# Mutating a nanobody against Vibrio RaiA

Target, the ribosome-associated translation inhibitor RaiA from Vibrio: MKVNITGKNIEITSAIREHIESKFKKLEKWQVDIIKCQTNFSEEPNKQKKFEAVITVPKGQLVASAIHEDLYTAVNEVEQKIERQLNKLRHKPEARRAEKPELEEELD

Starting nanobody, numbered sequentially along the chain: QVQLQESGGGTVQPGGSLKLSCSAAPERLSSFAAVGWFRQAPGQEREFVAGIVSLFSKTYYADSVKGRFTISRDNAMNAVYLQMNSVKAEDTAVYYCAAIRPEGFLYDPDEFDYWGQGTQVTVSS

The predicted pose of the binder on its target:
Amino acid sequence: MKVNITGKNIEITSAIREHIESKFKKLEKWQVDIIKCQTNFSEEPNKQKKFEAVITVPKGQLVASAIHEDLYTAVNEVEQKIERQLNKLRHKPEARRAEKPELEEELD
Amino acid sequence: QVQLQESGGGTVQPGGSLKLSCSAAPERLSSFAAVGWFRQAPGQEREFVAGIVSLFSKTYYADSVKGRFTISRDNAMNAVYLQMNSVKAEDTAVYYCAAIRPEGFLYDPDEFDYWGQGTQVTVSS
């Protein structure tokens, strides 16, 4: 699984990159086909950091965010939120059709 | 308590255009992880139409509306829009604005935390 990592006004160090990749690798255990993983850090008021993720799966997009003063904690919270959503998808009725959202890769 | 409010519904001819608006109070729409439009025709379940996420304002559409509808966000006006072009009879429904914070599955109405009351769109000749 490839994780795209960007930062708005935040340097993405090799340490935080490795942390994100390690945490998000755990998502593979849910046996849901993860097509694309896009993430971003940004600064918030009061020395808070925001970490956002959009995870593309065959059935759609999982969206999660967290704000915390510690970048590593924000990543952990988002990963846990995504795990909860993947768990829900795994237990949903099989009658659903697979649909691909599409289009815009990124907007500036 | 966050409240979402839709506007812009009405009657439109097939092939015509209509623009829906969604606003939020007291929160700003940009504070949500995602904002989306759902619709419900009589006797049908609510279905996803379009969504815009906070992450780079990425947009997503149901296959049935791709190329015809455009979702957009105007942070200065604190609004999210649904531009409906080339409308068809099957687009007749109540349209709902909905929002996710802090996480959810974009296409599943049960994953959205906040809902507007809906606005009727009727496509008739």
């Amino acid at each position: 699984m490839k994780v795209n990592i960007t930062g708005k006004n935040i340097e993405i160090t090799s340490a935080i990159r490795e942390h994100i990749e390690s945490k998000f690798k755990k998502l593979e255990k849910w046996q849901v086909d993860i097509i694309k993983c896009q993430t971003n850090f940004s600064e918030e008021p009061n020395k808070q950091k925001k970490f956002e993720a959009v995870i593309t799966v065959p059935k759609g997009q999982l969206v999660a965010s967290a704000i915390h003063e510690d970048l590593y904690t924000a990543v952990n919270e988002v990963e846990q939120k995504i795990e909860r959503q993947l768990n829900k998808l795994r237990h949903k009725p099989e009658a659903r059709r697979a649909e691909k959202p599409e289009l815009e890769e990124e907007l500036d | 308590q966050v409240q979402l409010q839709e506007s812009g519904g009405g009657t439109v001819q097939p092939g015509g255009s209509l623009k829906l608006s969604c606003s939020a109070a007291p929160e700003r729409l940009s504070s949500f992880a995602a904002v989306g439009w759902f619709r419900q025709a009589p006797g049908q379940e609510r279905e996803f139409v379009a969504g815009i996420v906070s992450l780079f304002s990425k947009t997503y559409y149901a296959d049935s509306v791709k190329g015809r509808f455009t979702i957009s966000r105007d942070n200065a006006m604190n609004a999210v829009y649904l531009q409906m072009n080339s409308v068809k009879a099957e687009d007749t429904a109540v349209y709902y604005c909905a929002a996710i914070r802090p996480e959810g599955f974009l296409y599943d109405p049960d994953e959205f935390d906040y809902w507007g009351q809906g606005t009727q769109v009727t496509v008739s000749s």

All structures and binding effects here are computed predictions, with no experiments behind them.

## E103Y and G104L

Q: In the binder's CDR3, Glu103 forms a salt bridge with target Arg84 and touches Ala64, Lys81 and Gln85. Binder Gly104 makes a backbone hydrogen bond with target Val63. Could E103Y with G104L boost affinity?

A: No, predicted binding falls sharply. The variant cannot be placed on the target reliably. Leucine may not fit where glycine lies against the target strand, but either mutation could be responsible. The starting design remains the parent sequence, the best so far, against which each variant is compared.

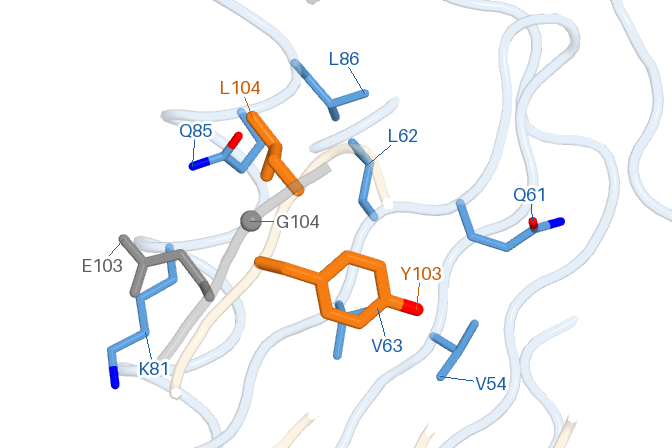
E103Y and G104L laid onto the starting pose near target Val63, Lys81 and Gln85, with old side chains gray, new ones orange and target residues blue. These views use one predicted model apiece and draw its polar contacts as dashes; a bond that most other predictions lack is treated as absent in the text.

## P102E

Q: Binder Pro102, in CDR3, bonds backbone to backbone with target Ser65 and rests against Lys81. How does P102E affect recognition?

A: Predicted recognition improves greatly. Glu102 keeps the backbone bond and forms a salt bridge with Lys81, so the gain probably comes from offering this positive helix residue an opposite charge. Binder Lys58 also pairs with Asp108 at the target's C-terminus, while binder Glu103 leaves target Gln85. This variant becomes the parent sequence.

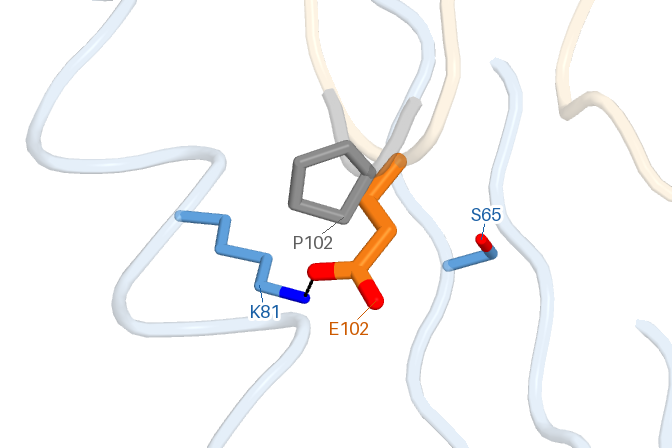
P102E beside target Ser65 and Lys81.

## L106I and Y107I

Q: In CDR3, binder Leu106 meets target Gln61 through both a backbone hydrogen bond and side-chain packing. Binder Tyr107 lies against target Lys59 and Gly60. Evaluate L106I with Y107I: better binder, worse or equivalent?

A: Equivalent, by prediction. Ile106 keeps both interactions and reaches target Val63, while Ile107 touches only Lys59. The binder repositions, trading several CDR2 contacts for others. An aromatic ring at 107 seems dispensable in this setting. Neither mutation is kept.

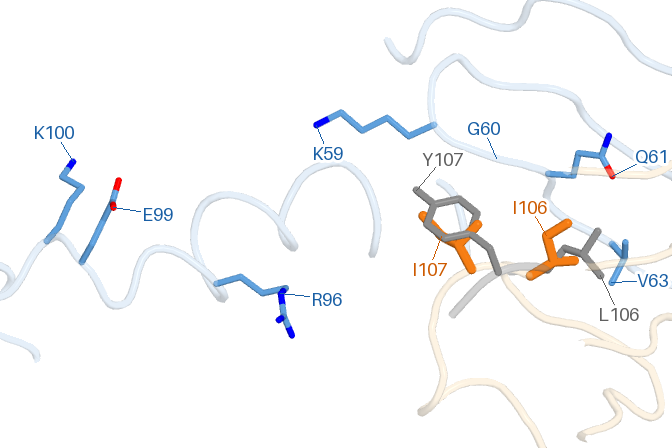
L106I and Y107I near target Lys59, Gly60, Gln61 and Val63.

## L106I

Q: Binder Leu106 holds target Gln61 with its backbone and side chain. Does L106I alone make the binder less effective?

A: No, it is predicted to be about equally effective. Isoleucine retains Gln61 and adds target Val63, although binder Phe105 loses touch with target Lys59 and Gly60. The site appears to accept either hydrophobic shape. The parent sequence keeps leucine.

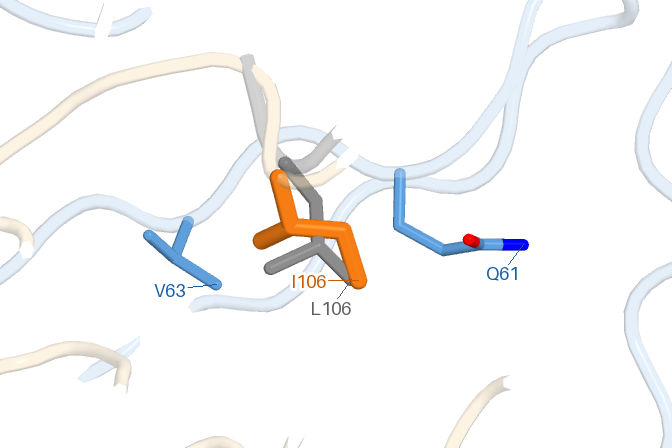
L106I beside target Gln61 and Val63.

## G104A and Y107W

Q: Binder Gly104 bonds to the backbone of target Val63, and binder Tyr107 covers the target loop at Lys59 and Gly60. Rate G104A with Y107W as positive, negative or null for affinity.

A: Strongly negative, the prediction says. The binder moves, and Ala104 touches target Gln85 instead of bonding to Val63. Trp107 gains a backbone bond to Lys59 and contact with target Gln61. Even a methyl group at 104 may disturb the strand pairing, though tryptophan could share the blame. Both are dropped.

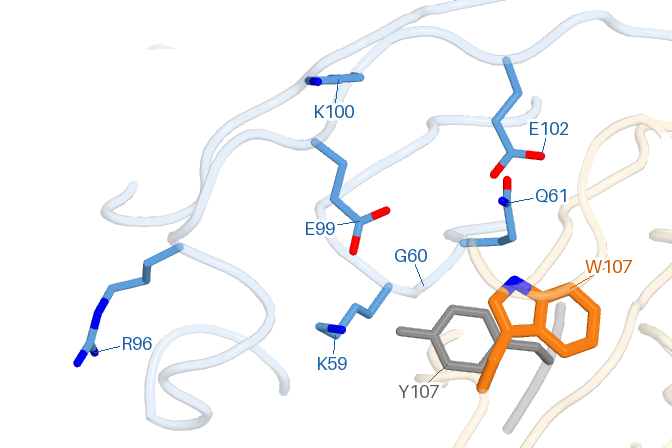
Y107W near target Lys59, Gly60 and Gln61.

## F56V and Y60F

Q: In CDR2, binder Phe56 rests on target Thr6 and Asn40, and binder Tyr60 on target Gln61. Quick check on F56V with Y60F: gain, loss or wash?

A: A large predicted loss. Val56 makes no lasting contact, while Phe60 still meets Gln61. Valine is probably too short to reach the target's sheet, but removing the tyrosine hydroxyl may also matter. The parent sequence stands.

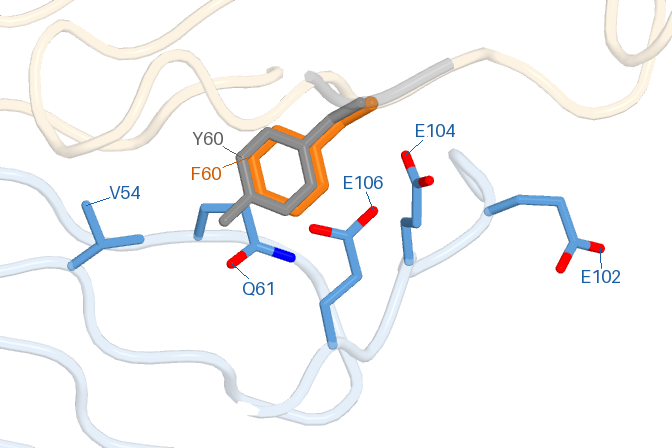
Y60F near target Val54 and Gln61.

## G104I

Q: Binder Gly104 sits close enough to target Val63 for their backbones to hydrogen bond. Could G104I alone strengthen binding?

A: No, it is predicted to weaken binding severely, and no dependable complex emerges. This time position 104 is the only one changed. A branched side chain probably has no room there, or prevents a backbone shape that glycine adopts easily. Glycine stays.

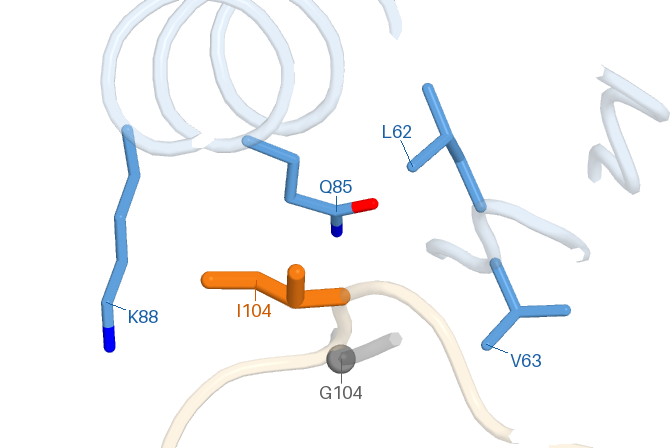
G104I near target Leu62, Val63, Gln85 and Lys88.

## L106Q

Q: The hydrophobic side chain of binder Leu106 lies along target Gln61, next to their backbone bond. What does L106Q do to recognition?

A: Predicted recognition suffers badly. Gln106 keeps the backbone bond but loses the packing. The binder settles differently, and its Ser54 stops bonding to target Glu52. Since isoleucine was tolerated, the position seems to need a nonpolar side chain. L106Q is discarded.

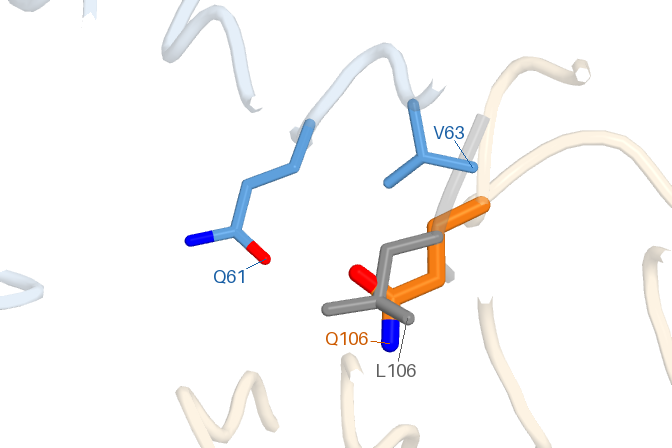
L106Q beside target Gln61 and Val63.

## S30Q

Q: Binder Ser30, in CDR1, only grazes target Lys50. Does S30Q give a better, worse or equivalent binder?

A: An equivalent one in the prediction. The longer glutamine still just brushes Lys50, suggesting that this position is too peripheral to contribute much. The parent sequence is unchanged.

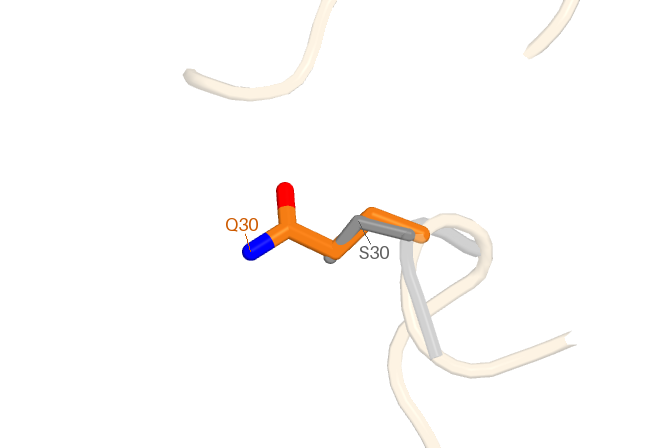
S30Q, with no target residue close enough to be drawn.

## S30F and E103A

Q: Binder Ser30 is at the margin near target Lys50. Binder Glu103 touches target Ala64 and Lys81 and pairs with Arg84. Do S30F and E103A render the binder less effective?

A: No, predicted binding is about the same. Phe30 remains marginal, and Ala103 keeps Ala64 and Lys81 while giving up the salt bridge. The pairing with Arg84 therefore looks dispensable, unless phenylalanine is hiding its loss. Neither mutation is carried forward.

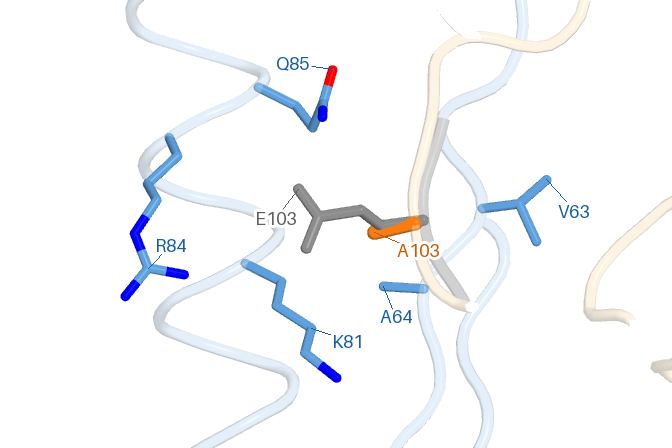
E103A near target Ala64, Lys81 and Arg84.

## S31Y

Q: Binder Ser31, also in CDR1, has only faint contact with target Lys50. Is S31Y positive, negative or null for affinity?

A: Null, according to the prediction. Tyr31 finds no stable partner on the target, so the extra aromatic surface probably goes unused. Serine is retained.

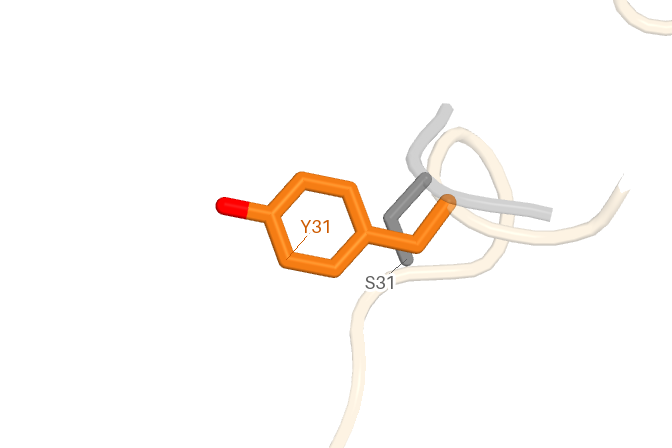
S31Y, with no target residue near enough to show.

## Y60F and E102I

Q: Binder Tyr60 leans on target Gln61. Binder Glu102 bonds to the backbone of target Ser65 and pairs with Lys81. Y60F with E102I: gain, loss or wash?

A: A predicted loss. Phe60 still touches Gln61, and Ile102 keeps the backbone bond, but like the original proline it can only rest against Lys81. Losing the charge pair is a plausible cause, although Y60F may contribute. The parent sequence stands.

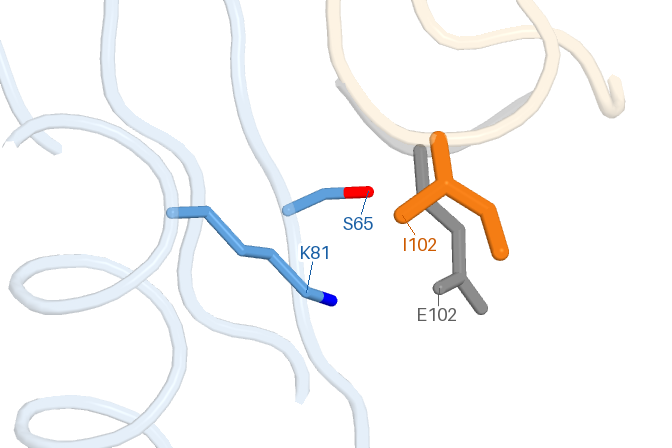
E102I beside target Ser65 and Lys81.

## L106N and E111V

Q: Binder Leu106 grips target Gln61, and binder Glu111, later in CDR3, forms a salt bridge with target Lys88. Could L106N with E111V raise affinity?

A: No, predicted affinity drops steeply, and the model finds no trustworthy binding position. Asparagine puts a polar group where glutamine already fared poorly, and valine cannot pair with a lysine. Either could explain the result, and both are dropped.

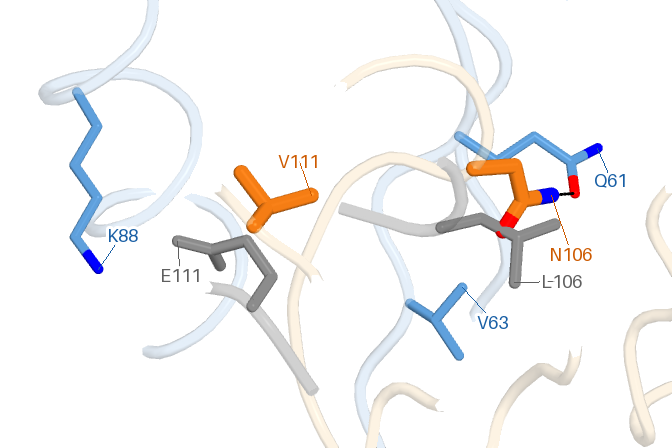
L106N and E111V near target Gln61, Val63 and Lys88.

## Y60R

Q: Binder Tyr60 rests against target Gln61 from CDR2. How does Y60R change recognition?

A: Predicted recognition becomes much poorer. Arg60 still touches Gln61, while binder Lys58 loses contact with target Gln38 and binder Ala33 gains target Val63. These small changes do not explain so large a drop, though a flexible, charged chain may substitute poorly for a flat ring. Tyrosine stays.

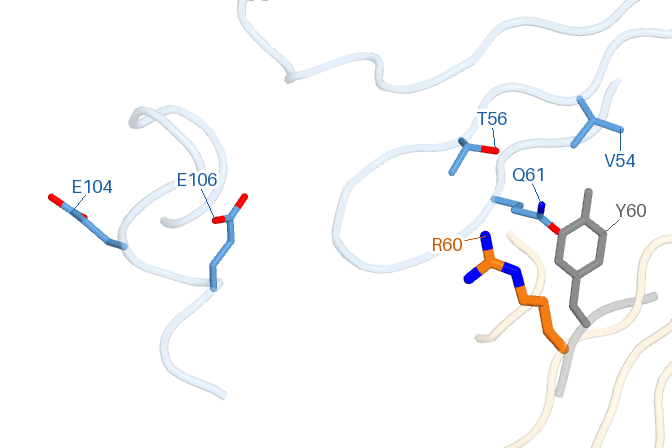
Y60R near target Val54, Thr56 and Gln61.

## Y60L and Y107F

Q: Binder Tyr60 touches target Gln61, and binder Tyr107 touches target Lys59 and Gly60. Evaluate Y60L with Y107F: better, worse or equivalent?

A: Far worse, by prediction. Leu60 meets Gly60 and Gln61 of the target, while Phe107 retains only Lys59. CDR2 contacts rearrange, and binder Ser54 loses its bond to target Glu52. Because isoleucine was tolerated at 107, suspicion falls more on position 60, but this pair cannot settle it. Neither is kept.

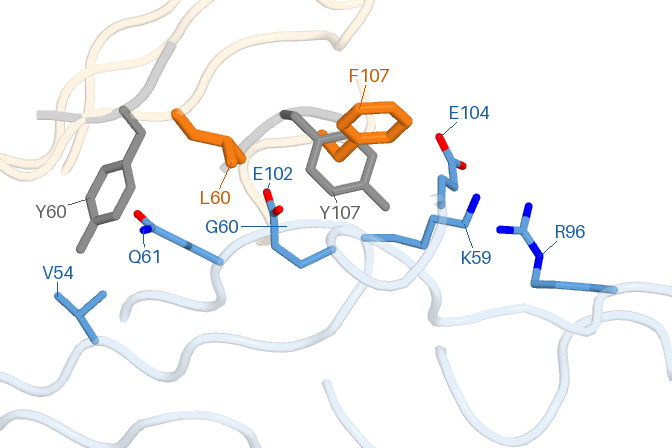
Y60L and Y107F around target Lys59, Gly60 and Gln61.

## R101H and G104R

Q: In CDR3, binder Arg101 skims target Ser65, and binder Gly104 bonds to the backbone of target Val63. Do R101H and G104R make the binder less effective?

A: Yes, much less effective in the prediction, which yields no credible docking. Arginine at 104 probably crowds the close backbone pairing, in line with the other replacements of this glycine. The effect of His101 cannot be separated. The parent sequence is unchanged.

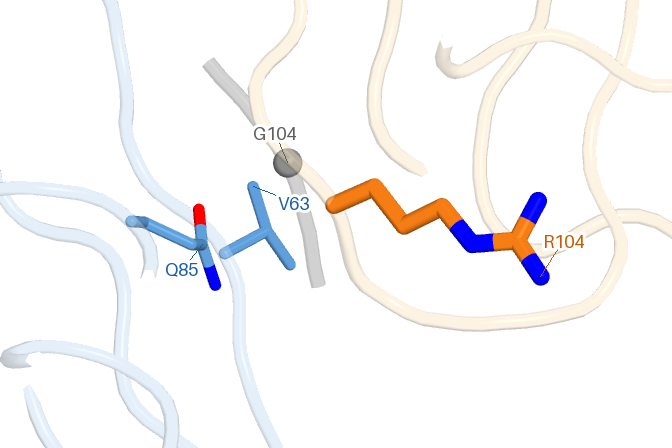
G104R near target Val63 and Gln85.

## E111D and F112Y

Q: Binder Glu111 pairs with target Lys88, while its CDR3 neighbor Phe112 has no persistent target contact. Rate E111D with F112Y as positive, negative or null for affinity.

A: Positive, the prediction indicates. Asp111 keeps the salt bridge, and Tyr112 stays off the target. Elsewhere, binder Ser54 gains a hydrogen bond to target Lys50, while binder Phe56 loses target Thr6 and binder Lys58 loses target Asp108. The shorter acid or the added hydroxyl may settle the loop, but the contacts give no clear explanation. Both mutations enter the parent sequence.

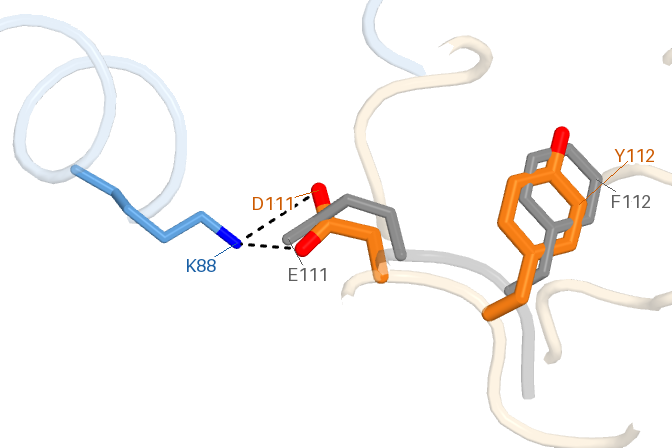
E111D and F112Y, shown with target Lys88.

## P109E

Q: Binder Pro109, in CDR3, makes no regular contact with the target. Quick check on P109E: gain, loss or wash?

A: A predicted wash. Glu109 also stays clear of the target, although binder Ala33 picks up target Val63. An added negative charge seems to offer little without a partner in reach. Proline stays.

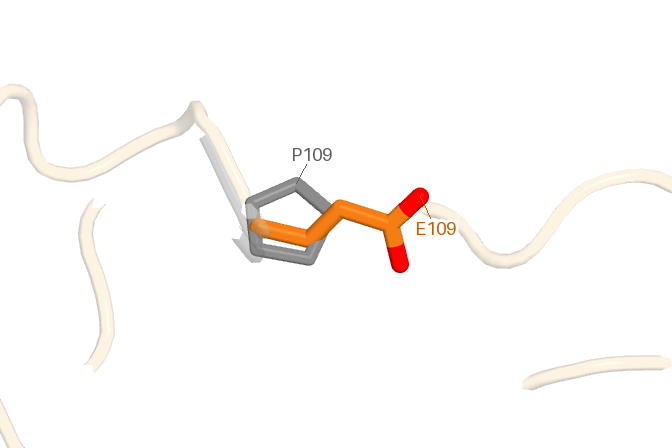
P109E, with no target residue within drawing range.

## What RaiA wants from a binder

The best design carries P102E, E111D and F112Y. It is predicted to bind far better than the starting nanobody, with a confidently modelled interface.

Final sequence: QVQLQESGGGTVQPGGSLKLSCSAAPERLSSFAAVGWFRQAPGQEREFVAGIVSLFSKTYYADSVKGRFTISRDNAMNAVYLQMNSVKAEDTAVYYCAAIREEGFLYDPDDYDYWGQGTQVTVSS

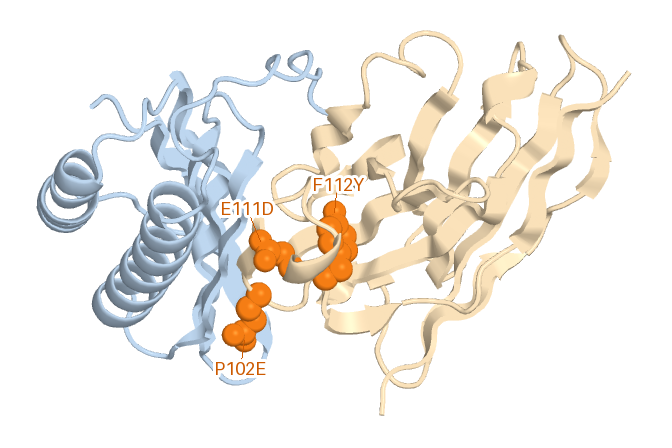
The whole final complex, with the target pale blue, the binder pale orange and side chains that differ from the start as orange spheres.

The predictions favor a CDR3 that runs along the target strand, with binder positions 102, 104 and 106 bonding to the backbone of target Ser65, Val63 and Gln61. Position 104 prefers glycine, and 106 prefers a hydrophobic leucine or isoleucine. Between them, binder Phe105, never mutated, covers target Lys59 through Leu62.

They also favor acids within reach of target lysines: binder Glu102 for Lys81, and an acid at binder 111 for Lys88, best as aspartate alongside Tyr112. Binder Asp108 pairs with target Lys92 but was not tested, while the acid at binder 103 appears optional. In CDR2, the predictions support keeping Tyr60 against target Gln61 and, less certainly, Phe56 against target Asn40.

The changes to avoid in the binder are any side chain at 104, polar residues at 106, loss of the charge at 102 and replacement of Tyr60. Mutations at the peripheral positions 30, 31 and 109 bring little predicted benefit.